Mutating a nanobody against a cyanobacterial CopG family regulator

A tryptophan on one of the target's helices marked the site, among aliphatic side chains, a tyrosine and several charged residues. The target was a CopG family transcriptional regulator from Cyanophyceae, possibly a single domain of it, and the binder was a nanobody. Every structure and effect reported here was computed, and none was measured.

Target sequence: MYKEEQESYTVIKGSMPKALKFRFKALCAQYGLKMSEVLEVLISEWVKADGPTSSFMTNTLDEDRDDITHIKAYIPSSLKIQFKVLCAQREVMQRFILHNLIREWVETTQERNLP

Starting nanobody: QVQLVESGGGLVQPGGSLRLSCAASGRLRDVLIVNWVRQPPGKGLEWVSGINLNGTKKVYADSVEGRFTIIRDNDKKMVYLQMTSLKTEDTAVYYCAKDGFLGGRRADDFWSEGQGTQVTVSS

Predicted complex (target, then binder):
């Protein structure tokens, strides 16, 4: 019986305005990236940076009146655990962090540097 | 925090070939897009080429298209720039940078921790 950590993937869910999800999906397609790949990297980078929250804009919650949609991604179970622990330590909602990570990536990426 | 370090530069004659290497200090798969940028003597940064996570999209500046090939090997943690038909105008310090491709006004958005690698094309 092997006792090594077994790689497993689990679902992580977020919510955001439909307009943001559409922009995210379009940018991923433009760069040949899958949304799940991008989310995994964004979460991993946030965890490695020790969960910074100081740069997140708070006014995106005021836009919750837009039609809300959901996004699903599959990430390693160990990463999801680290993410959840860090969110608890920072006293922030997972939904808030996922929303802001996606928004920041979309806004940064929409600068027209790729053909 | 993946760091990218360049190597493989040198002196070559016009028309020659050279392959630059970019080694990642950690999981290269954590870098969504890798770019090569260069700085010619006395000039600002110029974007050269970019490649996405799985290598399905490769883009090149007009000045190098058809002569340079970008290659990404995530398992070996390497990105390469294969340069052929080199011209004196290709003389520059070359950097590999993570995230964001250059637009004209966003050259300072490239994050390179390396010292770059000098390519000199001279007869």
């Amino acid at each position: 019986m092997y006792k090594e950590e077994q790689e497993s993937y689990t679902v992580i869910k977020g919510s955001m305005p439909k307009a943001l999800k559409f922009r995210f999906k379009a940018l991923c397609a433009q760069y040949g990236l899958k949304m799940s790949e991008v989310l995994e990297v964004l979460i991993s980078e946030w965890v490695k940076a020790d969960g910074p929250t100081s740069s997140f804009m708070t006014n995106t919650l005021d836009e919750d009146r837009d039609d809300i949609t959901h996004i699903k991604a599959y990430i390693p179970s160990s990463l999801k655990i680290q993410f959840k622990v860090l969110c608890a330590q920072r006293e922030v909602m997972q939904r808030f962090i996922l929303h802001n990570l996606i928004r920041e990536w979309v806004e940064t990426t929409q600068e027209r540097n790729l053909p | 925090q993946v760091q990218l370090v360049e190597s493989g530069g040198g002196l070559v004659q016009p028309g020659g070939s050279l392959r630059l290497s970019c080694a990642a200090s950690g999981r290269l798969r954590d870098v969504l897009i890798v770019n090569w940028v260069r700085q010619p003597p006395g000039k600002g940064l110029e974007w050269v080429s970019g490649i996405n996570l799985n290598g399905t999209k490769k883009v090149y500046a007009d000045s190098v298209e058809g002569r340079f090939t970008i290659i990404r090997d995530n398992d070996k943690k390497m990105v390469y720039l294969q340069m052929t038909s080199l011209k004196t105008e290709d003389t520059a310090v070359y950097y590999c940078a993570k995230d964001g491709f250059l637009g004209g006004r966003r050259a300072d958005d490239f994050w390179s921790e390396g010292q770059g690698t000098q390519v000199t094309v001279s007869s």

Residues were numbered sequentially along each chain, without an antibody numbering scheme, and all mutations were in the binder. Initially, binder L32 rested against target V38, V41 and the tryptophan, W105, while binder D30 formed a salt bridge with target K48. Binder N52 and K57 hydrogen-bonded to the target backbone around Y31. Each step was compared with the baseline, the best design up to that point.

The first step changed G to R at position 100, F to H at position 101 and L to F at position 102, giving what was predicted to be a far better binder. The pose shifted. Where glycine had made no stable contact, R100 lay along target L42 and W105 and formed salt bridges with E45 and E104. H101 exchanged the phenylalanine's contact with target N113 for hydrogen bonds to Y31, T109 and the W105 backbone, and F102 settled on target Y31, where leucine had found no lasting partner. Combining packing with polar bonds plausibly suited this mixed surface, although no single mutation could be credited. All three entered the baseline.

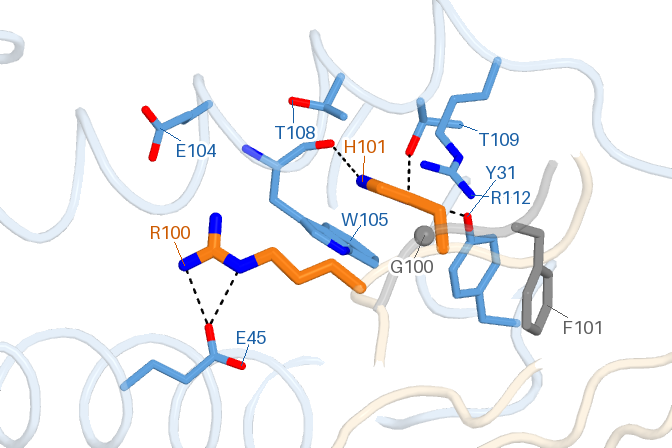
F to H at position 101 and G to R at position 100, with old side chains in gray laid onto the new pose, new ones in orange, and target residues including Y31, E45 and W105 in blue. Only one of the repeated predictions is pictured each time, with dashes for its possible hydrogen bonds; the text counts only contacts that most of the models share.

Changing R to S at position 29, D to L at position 30 and F to E at position 102 was expected to weaken binding greatly. The variant could not be placed reliably and was discarded. Leucine could not replace the aspartate's salt bridge to target K48, and glutamate was presumably a poor substitute for an aromatic ring against target Y31.

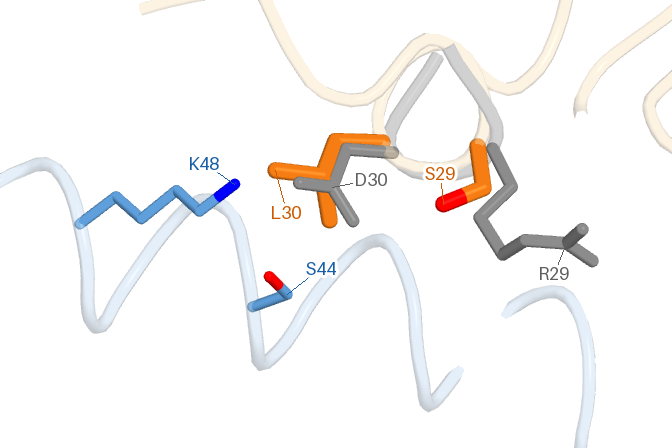
D to L at position 30 and R to S at position 29, laid onto the earlier pose beside target S44 and K48.

With K to I at position 57 and R to N at position 100, the binder's predicted hold was weaker. I57 touched target Y31 as lysine had. N100 met target V41 and hydrogen-bonded to E45, but lacked the arginine's salt bridges and its packing on L42 and W105. This suggested that length and positive charge mattered there, and the baseline stood.

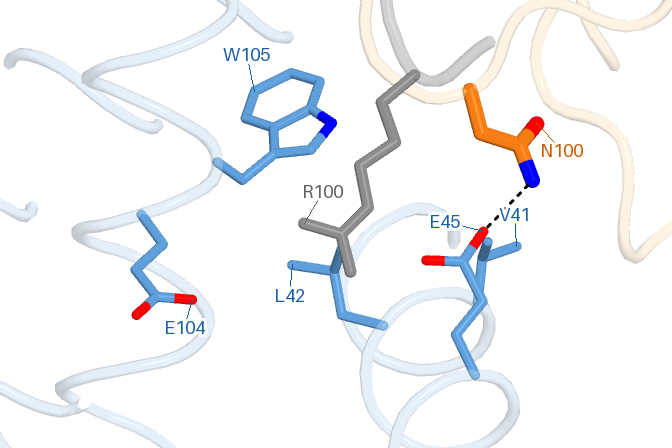
R to N at position 100, with target V41, L42, E45, E104 and W105.

A comparison of the baseline with N to T at position 52 and F to R at position 102 gave the baseline a large advantage in modelled binding. No dependable pose emerged. Threonine may have been unable to reproduce the asparagine's bond to the target Y31 backbone, while arginine put a charge where a ring had packed on that tyrosine.

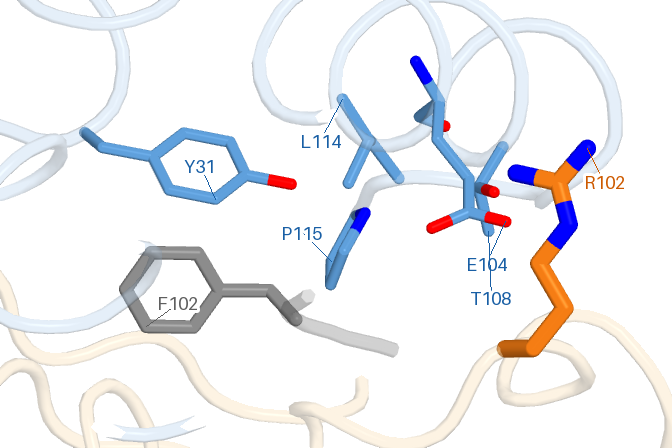
F to R at position 102, laid onto the earlier pose near target Y31, E104 and T108.

For L to R at position 53 and D to E at position 108, predicted binding moved upward. Leucine had only grazed target L33, E37 and V41, whereas R53 formed a salt bridge with E37. Binder N52 also regained a bond to the target G32 backbone, although binder L32 lost some packing. Neither acid at position 108 made a stable contact, so the new charge pair seemed the likelier cause. Both mutations were carried forward.

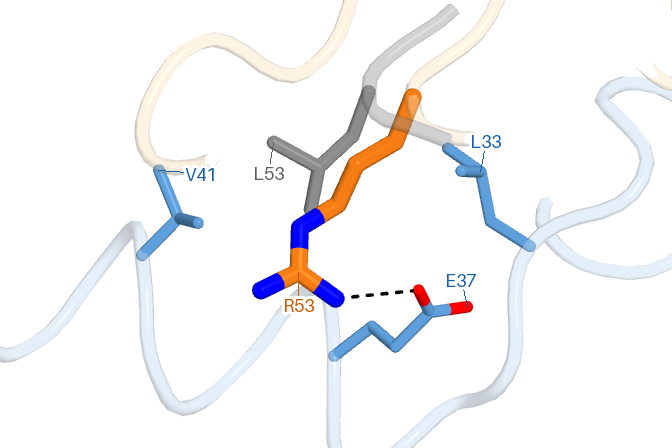
L to R at position 53, with target L33, E37 and V41.

The next step, L to V at position 32 with R to E at position 53, yielded a much poorer predicted binder. It had no reliable pose and was dropped. Glutamate would have faced a like charge at target E37, and the shorter valine may have reached target V38 and V41 less well.

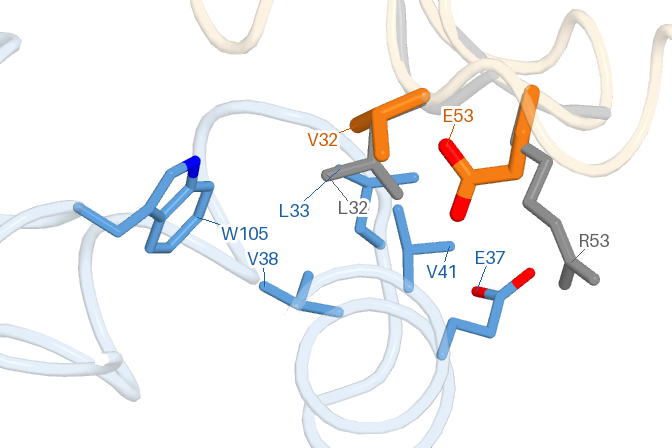
L to V at position 32 and R to E at position 53, laid onto the earlier pose with target E37, V38 and V41.

Together, N to Q at position 35, D to R at position 99 and G to W at position 103 were expected to reduce binding sharply. R99 touched target T109 but gave up the aspartate's salt bridge to R112, and Q35 merely brushed target L114. Glycine's backbone had also bonded to R112, whereas W103 lay against target A49, P52 and F56 in a shifted pose. This new packing apparently did not compensate for pulling binder R100 off target L42 and E45, and nothing was kept.

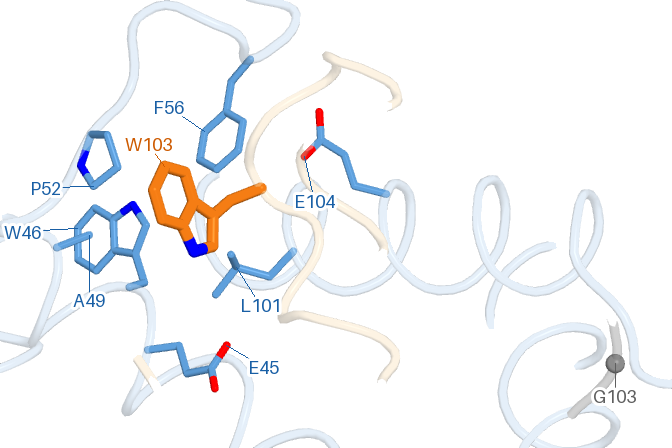
G to W at position 103 near target A49, P52 and F56, with the old binder laid onto the new pose.

In the variant carrying L to D at position 32, N to M at position 52 and G to P at position 103, the computed grip was far weaker. The binder adopted a different pose, with D32 leaving target V38 for polar bonds to S44 and K48, and M52 resting on target E37. The asparagine's bonds to the target backbone disappeared, as did the bond from position 103 to target R112, perhaps because proline constrains the chain and lacks an amide hydrogen. The baseline was retained.

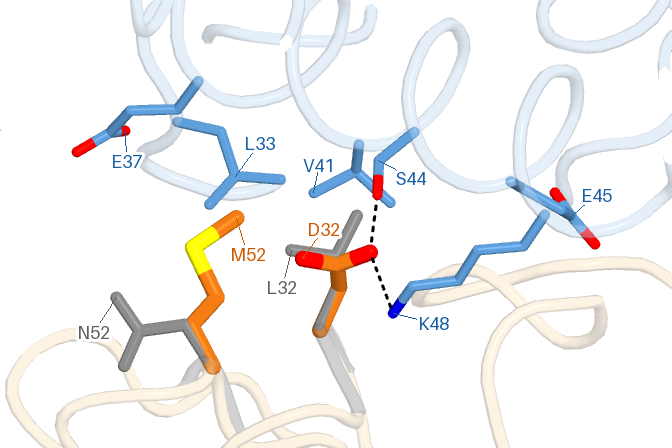
L to D at position 32 and N to M at position 52 near target E37, S44 and K48, with the old binder laid onto the new pose.

Set against the baseline, F to V at position 102 with R to E at position 105 fell far behind in predicted binding. V102 met target E45 and W46 instead of Y31, and in the shifted pose binder R100 lost target L42 and E45. Position 105 had no stable partner before or after, which hinted that the phenylalanine helped to seat the loop.

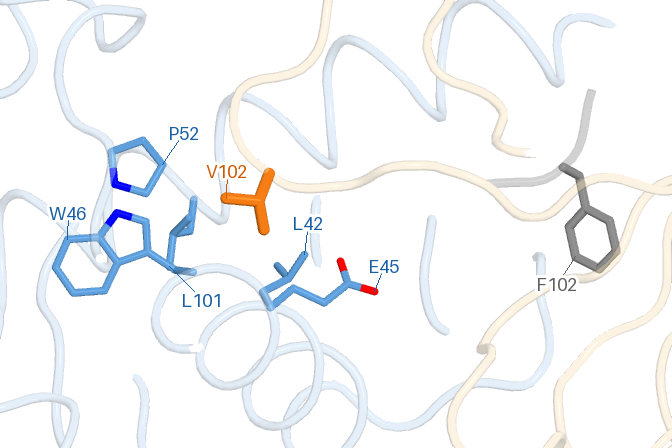
F to V at position 102 near target E45 and W46, with the old binder laid onto the new pose.

After R to G at position 100 and R to F at position 106, modelled binding went steeply downward. Without a side chain, G100 scarcely reached target L42 and W105 and could not pair with E45. The pose moved, and binder H101 lost target Y31, suggesting that the neighbouring binder residues supported each other. Position 106 only traded a glancing contact with target E111 for one with R112. Neither mutation was adopted.

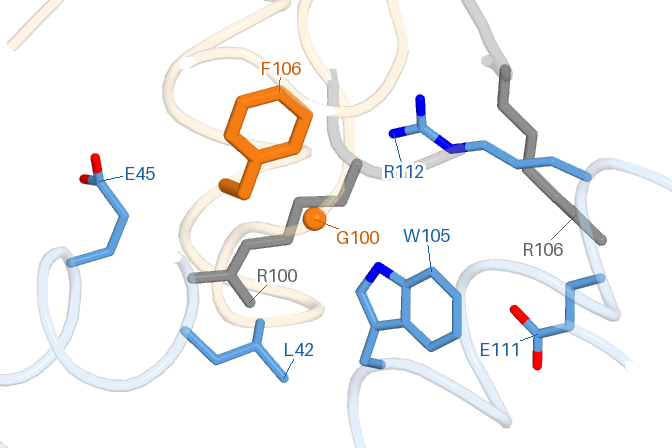
R to G at position 100 and R to F at position 106, with target L42, E45, W105 and R112.

Mutating R to L at position 53, H to F at position 101 and G to P at position 104 gave a far worse binder in the prediction. L53 touched target L33 and E37 without a salt bridge. F101 still packed on target T108 and T109, but the histidine's hydrogen bonds to Y31 and the W105 backbone were gone, so a ring alone seemed insufficient. P104 lost the glycine's faint contacts, and the baseline was unchanged.

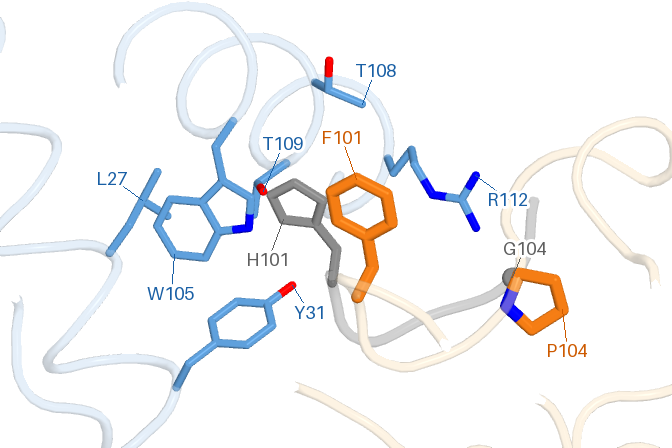
H to F at position 101 and G to P at position 104, with target Y31, W105, T108 and T109.

The combination of R to L at position 53, N to S at position 54 and R to T at position 106 was expected to weaken binding. Simple packing replaced the salt bridge to target E37, while the other two positions had been marginal contacts from the outset. The variant was set aside, and because it still carried binder E108, it supported R53 as the source of the earlier gain.

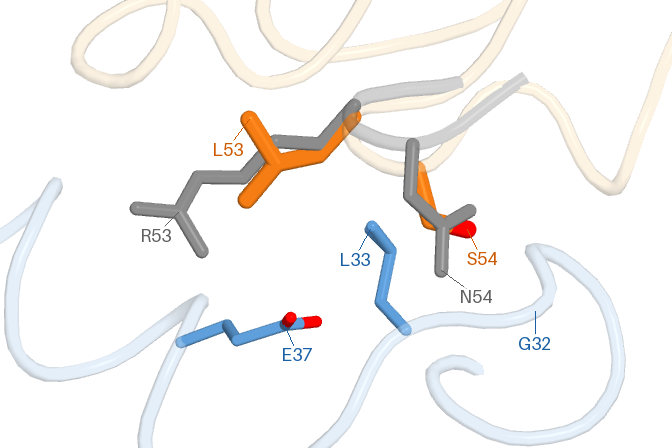
R to L at position 53 and N to S at position 54, with target G32, L33 and E37.

With L to Q at position 32 and D to E at position 99, the modelled hold was much looser. No trustworthy pose was found, and both mutations were dropped. Glutamine would have brought a polar amide to target V38 and V41, and glutamate, despite keeping the charge, may have been too long to pair well with target R112.

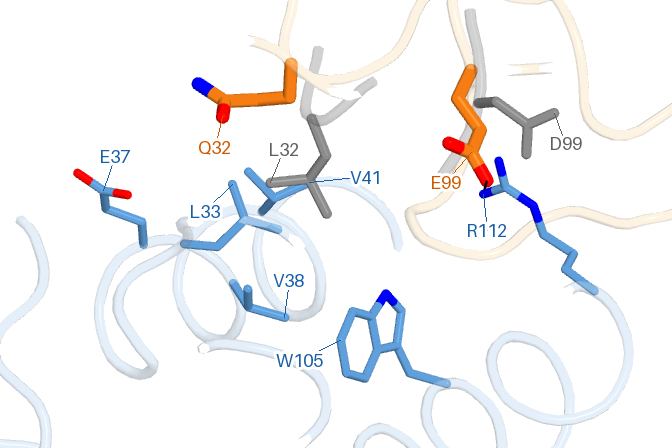
L to Q at position 32 and D to E at position 99, with target V38, V41 and R112.

Weighed against D to Q at position 99 and H to E at position 101, the baseline led widely in predicted binding. Neutral Q99 lost the salt bridge to target R112, and E101 left the histidine's place among target Y31, W105, T108 and T109 for V41. The pose shifted, costing binder R100 and F102 contacts too, so the disturbance appeared to spread along the loop.

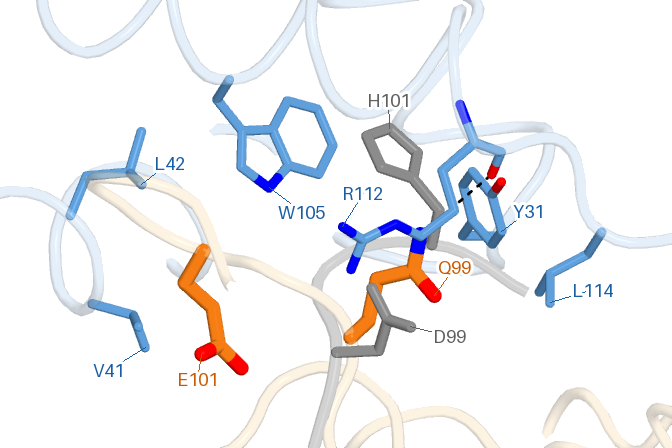
H to E at position 101 and D to Q at position 99 near target Y31, V41 and R112, with the old binder laid onto the new pose.

For N to V at position 52, H to N at position 101 and R to Y at position 105, computed binding dropped sharply. V52 rested on target L33 but could not form the asparagine's hydrogen bonds. N101 touched target Y31 and bonded to R112, yet lost W105, T108 and T109, possibly because it filled less space than histidine. The tyrosine added only a faint contact with target R112. None was carried forward.

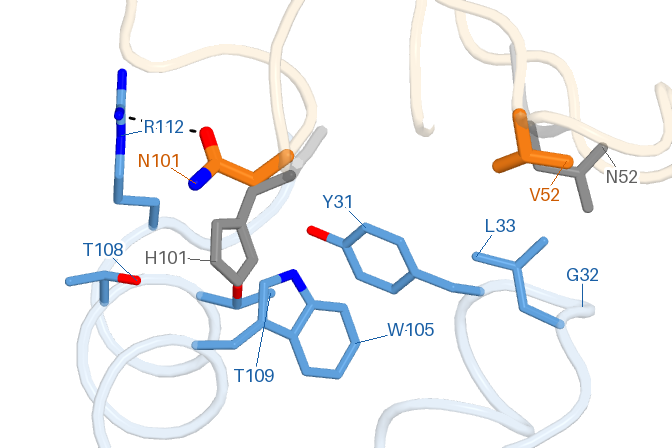
H to N at position 101 and N to V at position 52, with target Y31, L33, W105 and R112.

A step pairing L to V at position 32 with R to Y at position 53 produced a far weaker predicted binder. With no credible pose, the cause remained uncertain, but valine shortened the side chain facing target V38 and V41, and tyrosine offered no positive charge to target E37. The baseline stayed in place.

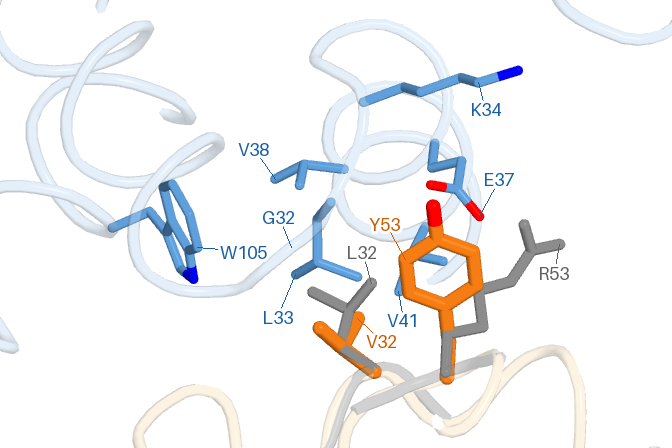
L to V at position 32 and R to Y at position 53, laid onto the earlier pose with target E37, V38 and V41.

The best design overall came from the fifth step. It carried L to R at position 53, G to R at position 100, F to H at position 101, L to F at position 102 and D to E at position 108. Its interface was modelled with confidence, and it was predicted to bind far better than the starting nanobody.

Final sequence: QVQLVESGGGLVQPGGSLRLSCAASGRLRDVLIVNWVRQPPGKGLEWVSGINRNGTKKVYADSVEGRFTIIRDNDKKMVYLQMTSLKTEDTAVYYCAKDRHFGGRRAEDFWSEGQGTQVTVSS

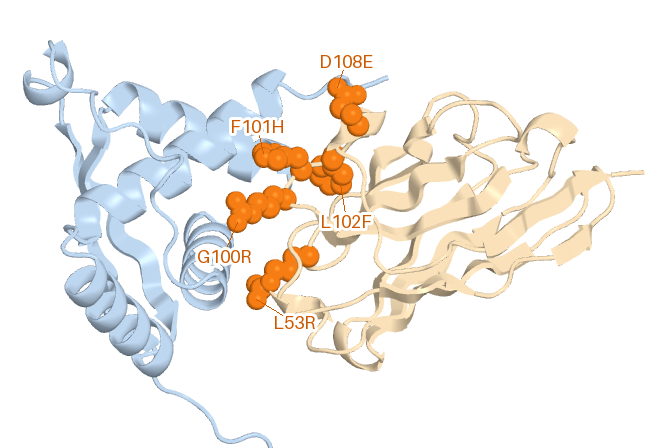
The whole final complex, with the target in pale blue, the binder in pale orange and side chains that differ from the start as orange spheres.

Because mutations always came in groups, the preferences at single positions remained inferences. The predictions favored an interface centred on binder positions 99 to 103: an aspartate for target R112, a long cationic arginine crossing L42 and W105 to E45, a histidine that both packed and hydrogen-bonded at Y31 and W105, a phenylalanine against Y31, and a glycine whose backbone bonded to R112. Around this loop, they favored leucine at position 32 for target V38 and V41, asparagine at position 52 for the target backbone at Y31 and G32, and arginine at position 53 for target E37. They disfavored variants that removed or reversed the paired charges, shortened the leucine or made it polar, replaced the asparagine or either ring, or put a bulky or rigid residue at position 103, even when new contacts formed elsewhere.